Shaping a minibinder against a plant thioesterase domain

The starting design is an 81-residue minibinder that lies across several strands of its target and reaches the neighbouring loops. The target is a thioesterase domain-containing protein from a flowering plant (Mesangiospermae), possibly just one domain of it. Nothing here is measured: all structures and binding effects are computed predictions.

Target sequence: MDRSSLSSSSSSSSNRERLDVALHSFGFEFGEMSPQRVTGRLLVNPMCLQPFKVLHGGISALISESMASLGAHLASGLQRVAGIQLSINHVKSANLGDLILAEATPSSIGKTIQVWDVRIWKLSDPSNTESSKSLVSSSRVTLICNLPVPDHAKEAIENLRSQAKL

Starting design: MTPAEQVLARFASFRGASIKAGPVRLPDGREPVAVVFVFRLEPDVPPRYAVLNPDGREIDHDSDDPALRALVERLIAEARQ

Predicted starting complex, target first:
């Protein structure tokens, strides 16, 4: 799978590729982006698999770190953030072809420290989200904010501001 | 290990962090401690300060409890010395 599968879904979503290039390369697509909630989805594809043909747990950790960082960035009013601790519980496997839904919500928003929870589900039936969801992983990410933004990152900030629900 | 020691051990793995002050008792009588952290993630970035409760959540300066707000402000001021 490559960028062509992502570009065929929406032209407006192409600007979101720069939000996290590594995560985008695995086919992840961000959904809602607000100070209270960040969502995304991933159709599990061959690039996401570990040697025993299930979703690599490291991809789950990457999703969690990226979504929490984005949420913390938005919740701080676009301040620079850095992850300082990630913990993840891997609950169930996900298989090739499963649709992964991810949601990050804050559990604590401080002036300097934020804590975000990230939950990742898989769907057995994409047409029936509520009754077919099962939990794949649950994560807690702690982030420090109020870091200065370097000049080379200012374009990324403006891109995010144009896409987010602030 | 005492509850205070368990809290401090939990934070030993926080990236770029050092404990500057604590553990201290919160004004509401809770036994868990508040600790003051100094975060030095990059050489040219000024350090950041935060007061955390035992589960790693920041004790907010905007708390409705004036005694808690004053405690947090004092702890950070002392840590900057």
């Amino acid at each position: 799978m490559d960028r062509s599968s992502l570009s065929s879904s929406s032209s407006s979503s192409s600007n979101r590729e720069r939000l996290d290039v590594a995560l985008h390369s695995f086919g992840f697509e961000f959904g809602e982006m607000s100070p209270q909630r960040v969502t995304g989805r991933l159709l599990v594809n061959p690039m996401c698999l570990q040697p025993f043909k299930v979703l690599h747990g490291g991809i789950s950790a990457l999703i969690s770190e990226s979504m929490a960082s984005l949420g913390a960035h938005l919740a701080s009013g676009l301040q620079r953030v850095a992850g300082i601790q990630l913990s993840i519980n891997h609950v169930k496997s996900a298989n090739l072809g499963d649709l992964i839904l991810a949601e990050a919500t804050p559990s604590s928003i401080g002036k300097t420290i934020q804590v975000w929870d990230v939950r990742i589900w898989k769907l057995s039936d994409p047409s029936n989200t509520e009754s077919s969801k099962s939990l794949v992983s649950s994560s807690r990410v702690t982030l420090i904010c109020n870091l200065p933004v370097p000049d080379h990152a200012k374009e990324a900030i403006e891109n995010l501001r144009s896409q987010a629900k602030l | 290990m005492t509850p205070a020691e368990q809290v401090l051990a939990r934070f030993a793995s926080f990236r770029g962090a050092s404990i500057k002050a604590g553990p201290v008792r919160l004004p509401d009588g809770r036994e868990p401690v508040a600790v003051v952290f100094v975060f030095r993630l990059e050489p040219d970035v000024p350090p950041r300060y935060a007061v955390l409760n035992p589960d790693g959540r920041e004790i907010d300066h905007d708390s409705d409890d004036p005694a808690l707000r004053a405690l947090v402000e004092r702890l950070i001021a002392e840590a900057r010395q």

Binder residues F14, F39, L41 and L52 cover a hydrophobic patch formed by the target's I84, I113, I144 and L147. Binder E42 forms a salt bridge with target R80, and binder E58 hydrogen bonds to the target backbone from K111 to I113. Below, residues numbered 80 or higher are the target's and the rest are the binder's. Each design is made from, and compared with, the best one so far, called the parent.

The first design combines L41→D, V45→I and R48→Q. In the binder's loop, L41 rests against target I144 and L147, and V45 against P148. R48, on the third strand, touches I144 and N146 and hydrogen bonds to the N146 backbone. Following these swaps, the target is predicted to be bound better, and this design becomes the parent. D41 makes no lasting contact, I45 stays on P148, and Q48 hydrogen bonds to N146. Binder F11 now reaches I84, and F37 reaches I84 and I113. This new aromatic packing may outweigh the lost leucine contacts, though no single swap can be credited.

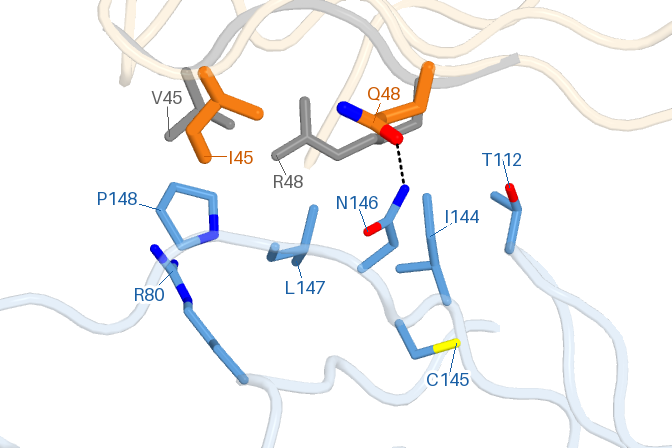
R48→Q and V45→I near target I144, N146 and P148, with old side chains in gray, new ones in orange and target residues in blue. Each close-up shows one of several predicted models, with close polar atoms joined by dashes; the description keeps to bonds found in a majority of the models.

The second design carries R10→E, F11→T and F14→W. R10, on the first helix, sits near the like-charged target R140, while both phenylalanines lie against I84. The predicted binding is greatly weakened, and the parent stays. The variant has no reliable placement on the target. Shrinking one ring and enlarging the other may spoil the fit around I84, whatever the charge reversal offers.

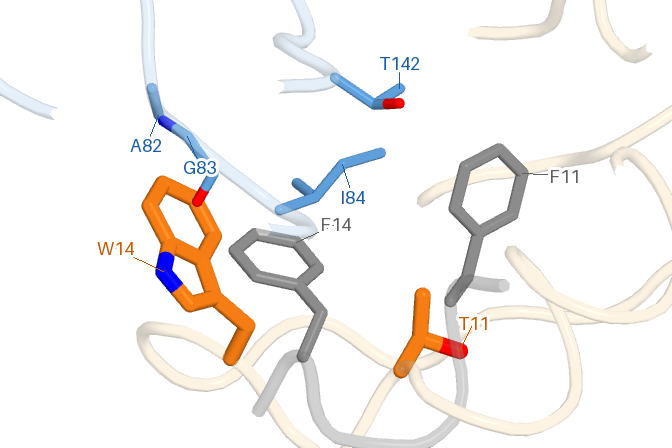
F14→W and F11→T beside target G83, I84 and T142.

Next come G22→A, V24→L and Y49→N. G22 and V24 make no regular contact with the target, and Y49, on the third strand, hydrogen bonds to T112 through its backbone. With these swaps, predicted binding goes up, and all three are carried forward. N49 keeps the backbone bond, A22 and L24 remain off the interface, and Q48 loses its bond to N146. The contacts do not explain the gain, which may arise within the binder's own fold.

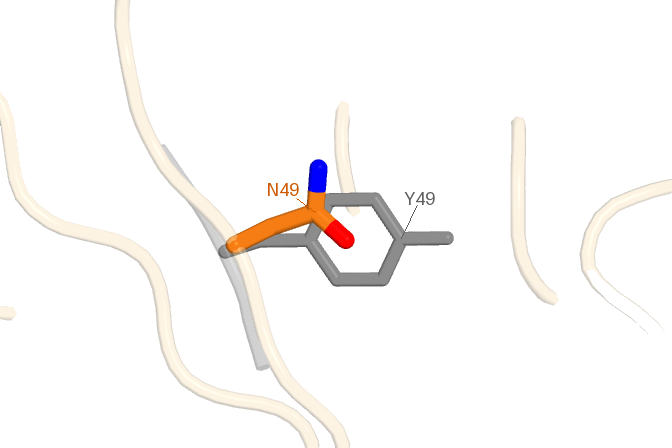
Y49→N, with no target residue close enough to be drawn.

The fourth design pairs R10→L with R25→P. R10 is still close to target R140, and R25 sits in a loop with no stable target contact. The predicted outcome is a gain in binding, making this the new parent. L10 settles against Q85, and P25 stays clear of the target. Leucine plausibly trades charge repulsion for nonpolar packing, although proline could also help by stiffening its loop.

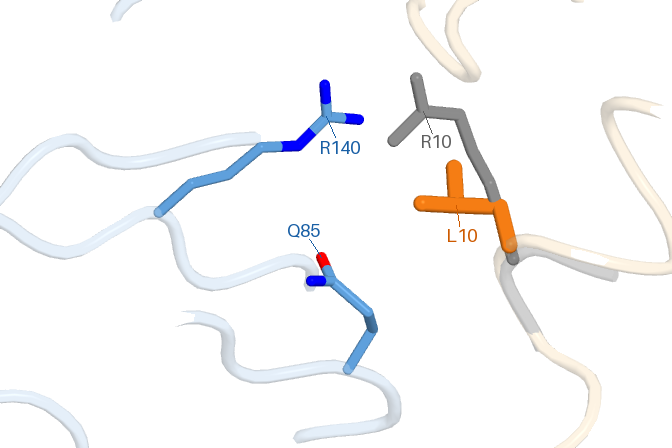
R10→L beside target Q85 and R140.

The fifth design makes three loop swaps, E42→D, D44→S and E58→D. E42 pairs with target R80, and D44 grazes P148. E58 lies against G110 and T112 and hydrogen bonds to the backbone of K111, T112 and I113. For this set, predicted binding is much lower, so the parent is kept. D42 loses the salt bridge, and S44 still only grazes P148. D58 touches G110 and makes a backbone bond with S108, but the bonds to K111 through I113 are gone. Aspartate, one methylene shorter, probably cannot reach those backbone groups, though the lost salt bridge may also count.

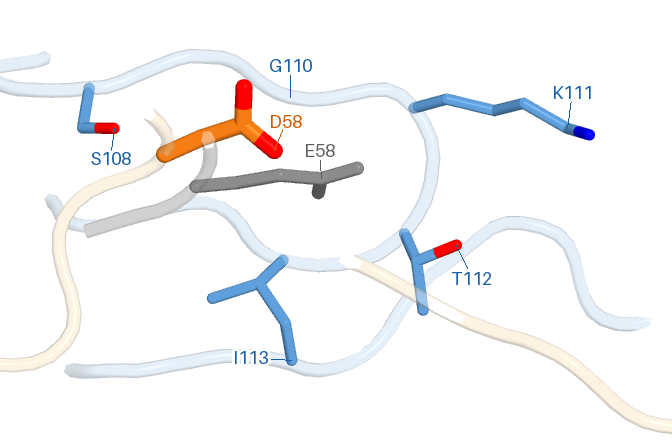
E58→D beside target S108 and the stretch from G110 to I113.

The sixth design has F14→N and R57→L. F14 covers target I84. R57, in a loop, hydrogen bonds to S107, leans on S108 and V115, and lies near R140. After these swaps, the target is expected to be bound far worse, and both are dropped. N14 hydrogen bonds to the I84 backbone instead of covering the residue, while L57 retains S108 and V115 but cannot bond to S107. A new backbone bond and relief from like charge apparently fail to repay those losses.

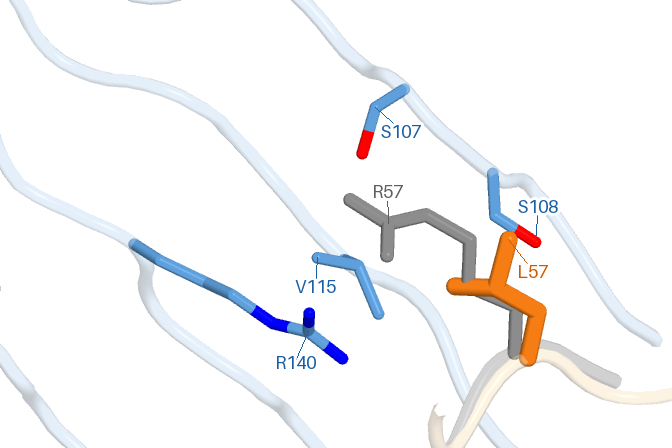
R57→L among target S107, S108, V115 and R140.

The seventh design joins F39→A to A50→L. F39, in a loop, lies on target I144 and L147, and A50, on the third strand, sits against T112. The prediction is sharply weakened binding, and the parent stands. No dependable complex emerges. Removing the ring probably leaves hydrophobic surface uncovered, and leucine may be too large for the space beside T112. Either could be enough.

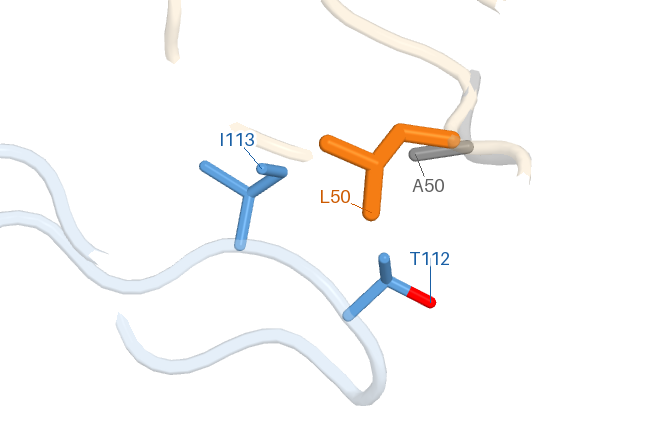
A50→L, overlaid on the parent's pose, beside target T112 and I113.

The eighth design introduces L10→N and Q48→H. In the parent, L10 rests on target Q85, and Q48 on I144 and L147. Predicted binding goes down, and neither swap is kept. H48 adds contacts with T112 and N146 and bonds to the backbone of C145 and N146. However, N10 only brushes Q85 and R140, and binder F39 loses I144. Extra contacts at one position need not help, perhaps because nonpolar packing is surrendered elsewhere.

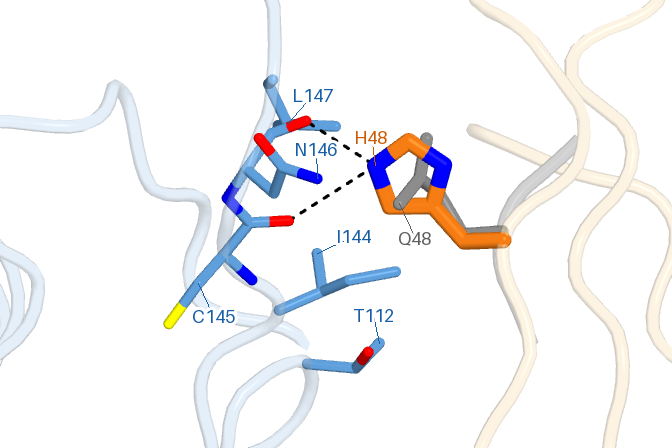
Q48→H near target T112 and the stretch from I144 to L147.

The ninth design contains F11→Y, D55→E and E58→K. F11 now nestles against target I84, Q85 and T142, D55 makes a backbone hydrogen bond to R140, and E58 holds the backbone from K111 to I113. The computed outcome is a large loss of binding, leaving the parent in place. The variant finds no convincing position on the target. Lysine is a likely cause, since it cannot accept hydrogen bonds from backbone NH groups as a carboxylate does, but the other swaps may contribute.

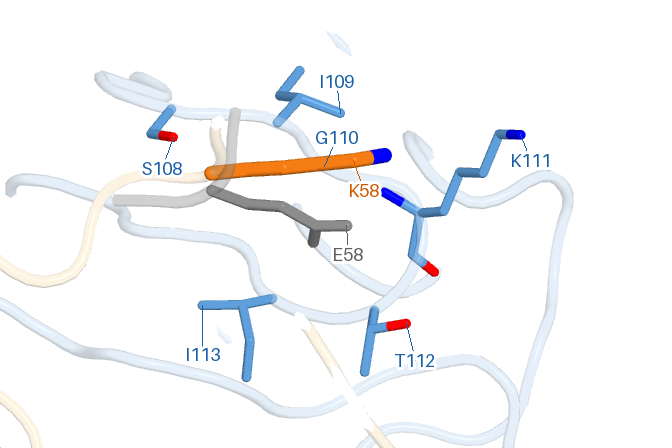
E58→K, overlaid on the parent's pose, near target G110, K111, T112 and I113.

The tenth design couples N49→Y with G56→L. N49 makes its backbone bond to target T112, and G56, in a loop, skims I113, V115 and R140. For this pair, expected binding is far lower, and both are discarded. Y49 keeps the backbone bond, and L56 gains no firm contact. The neighbouring R57 shifts its hydrogen bond to the S107 backbone and leaves V115. Since earlier parents tolerate Y49, suspicion falls mainly on G56→L: the loop may need glycine's small size or flexibility.

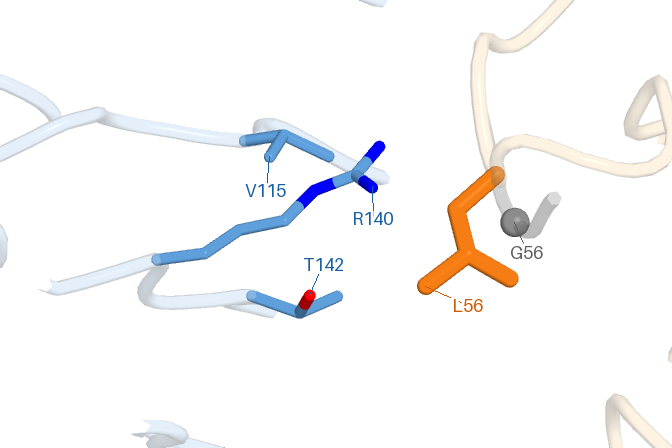
G56→L near target V115, R140 and T142.

The eleventh design brings together F11→W, F14→Q and I45→E. F11 touches target I84, Q85 and T142, F14 also touches I84, and I45 lies on P148. Following these swaps, the target is predicted to be bound much worse, and the parent remains. The binder cannot be placed with any certainty. Tryptophan may crowd its site, while glutamine and glutamate put polar groups against nonpolar surfaces.

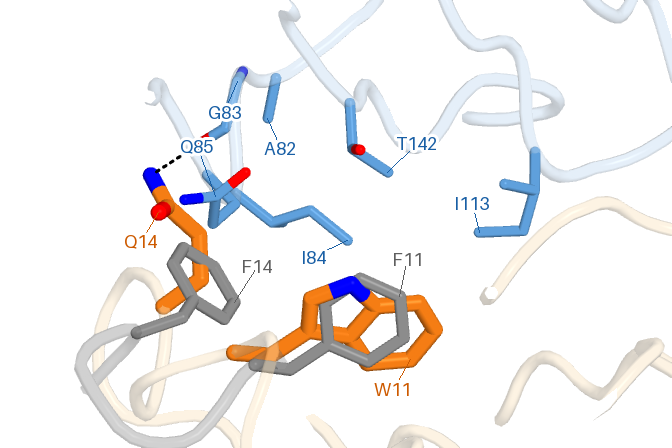
F11→W and F14→Q around target I84, Q85 and T142.

The twelfth design uses F11→S, I45→T and E58→P. These replace the ring against target I84, Q85 and T142, the contact with P148, and the carboxylate at K111 through I113. Binding is predicted to be severely weakened, so none is retained. The modelled arrangement is too uncertain to yield contacts. Serine and threonine offer less nonpolar surface and proline has no carboxylate, so several attachment points probably suffer at once.

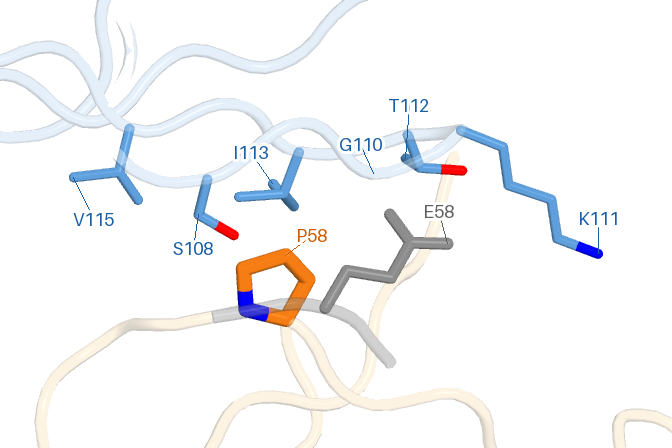
E58→P beside target G110, K111, T112 and I113.

The thirteenth design has L10→T and D44→N. L10 leans on target Q85, and D44 lies at the edge of P148. Predicted binding falls, and the parent is unchanged. N44 is as peripheral as D44, while T10 only skims I84, Q85 and T142, and binder F11 moves from T142 toward I113. As with asparagine, a smaller polar residue at position 10 seems a poor substitute for leucine.

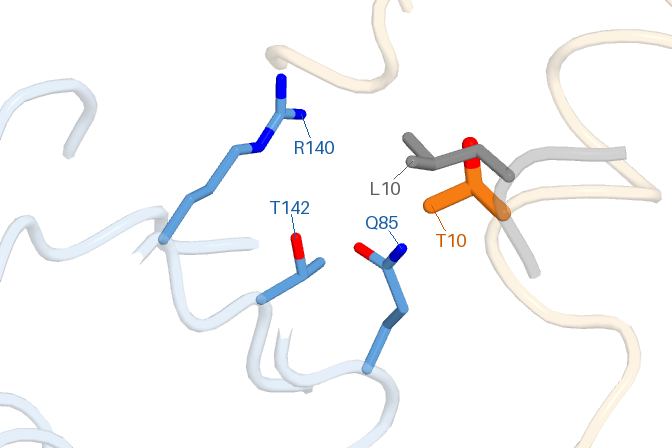
L10→T near target Q85, R140 and T142.

The fourteenth design carries Q48→T, N49→Q and R57→Q. Q48 touches target I144 and L147, N49 bonds to T112 through its backbone, and R57 engages S107, S108 and V115. The expected outcome is a heavy loss of binding, and the swaps are set aside. Q49 keeps the backbone bond, but T48 loses L147, Q57 hardly reaches S107 and S108, and binder D55 loses its bond to R140. Arginine's reach and hydrogen bonding may matter more than its unfavorable charge, though neither replacement is tested alone.

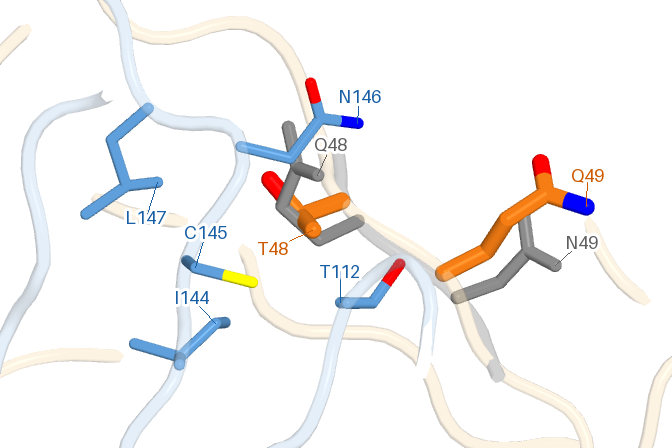
Q48→T and N49→Q near target T112, I144 and L147.

The fifteenth design pairs P27→D with E42→D. P27 is in a loop with no persistent target contact, and E42 forms the salt bridge with target R80. For this pair, predicted binding is about steady, and the parent is retained. D27 stays off the interface, and this time D42 keeps the salt bridge. Either acid can apparently serve here, which points to E58→D as the likelier cause of the fifth design's loss.

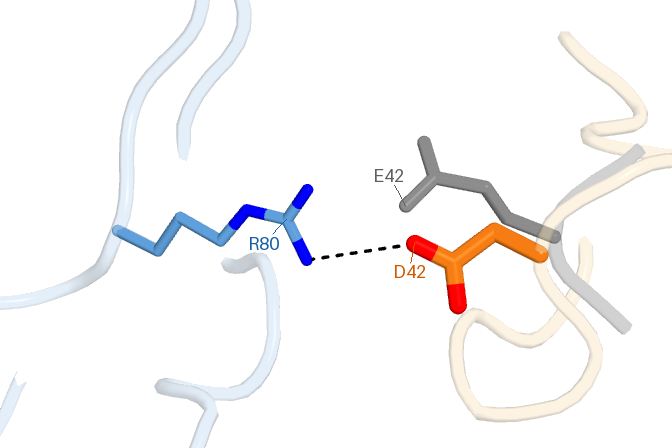
E42→D beside target R80.

The best design overall is the fourth, which is predicted to bind far better than the start and has a confidently modelled interface. It carries R10→L, G22→A, V24→L, R25→P, L41→D, V45→I, R48→Q and Y49→N.

Best design: MTPAEQVLALFASFRGASIKAAPLPLPDGREPVAVVFVFRDEPDIPPQNAVLNPDGREIDHDSDDPALRALVERLIAEARQ

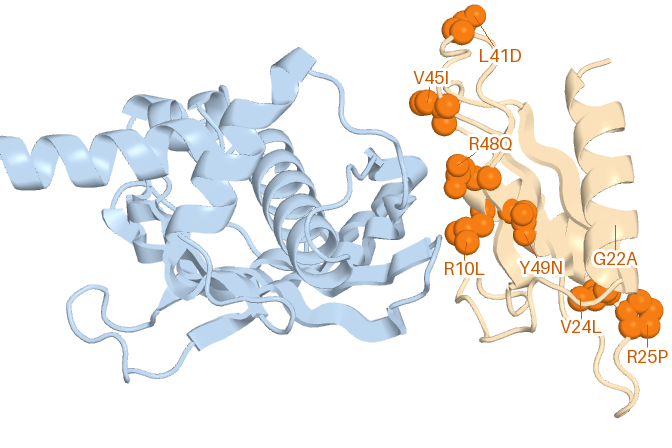
The whole final complex, with the target in pale blue, the binder in pale orange and side chains that differ from the start as orange spheres.

The predictions favor a binder that covers the target's I84, I113, I144 and L147 with hydrophobic side chains: phenylalanines at 11, 14, 37 and 39, supported by L52. Around these they favor leucine at 10 against Q85, isoleucine at 45 against P148, and glutamine at 48 beside I144 and L147. The preferred polar anchors are glutamate at 58 for the backbone from K111 to I113, arginine at 57 for S107, and either acid at 42 for R80, along with backbone bonds from positions 49 and 55.

Because the swaps come in groups, these preferences are inferences. The predictions argue against resizing the phenylalanines at 11, 14 and 39, putting small polar residues at 10, adding bulk at 50 or 56, and replacing R57 or E58, even with a residue as similar as aspartate is to glutamate.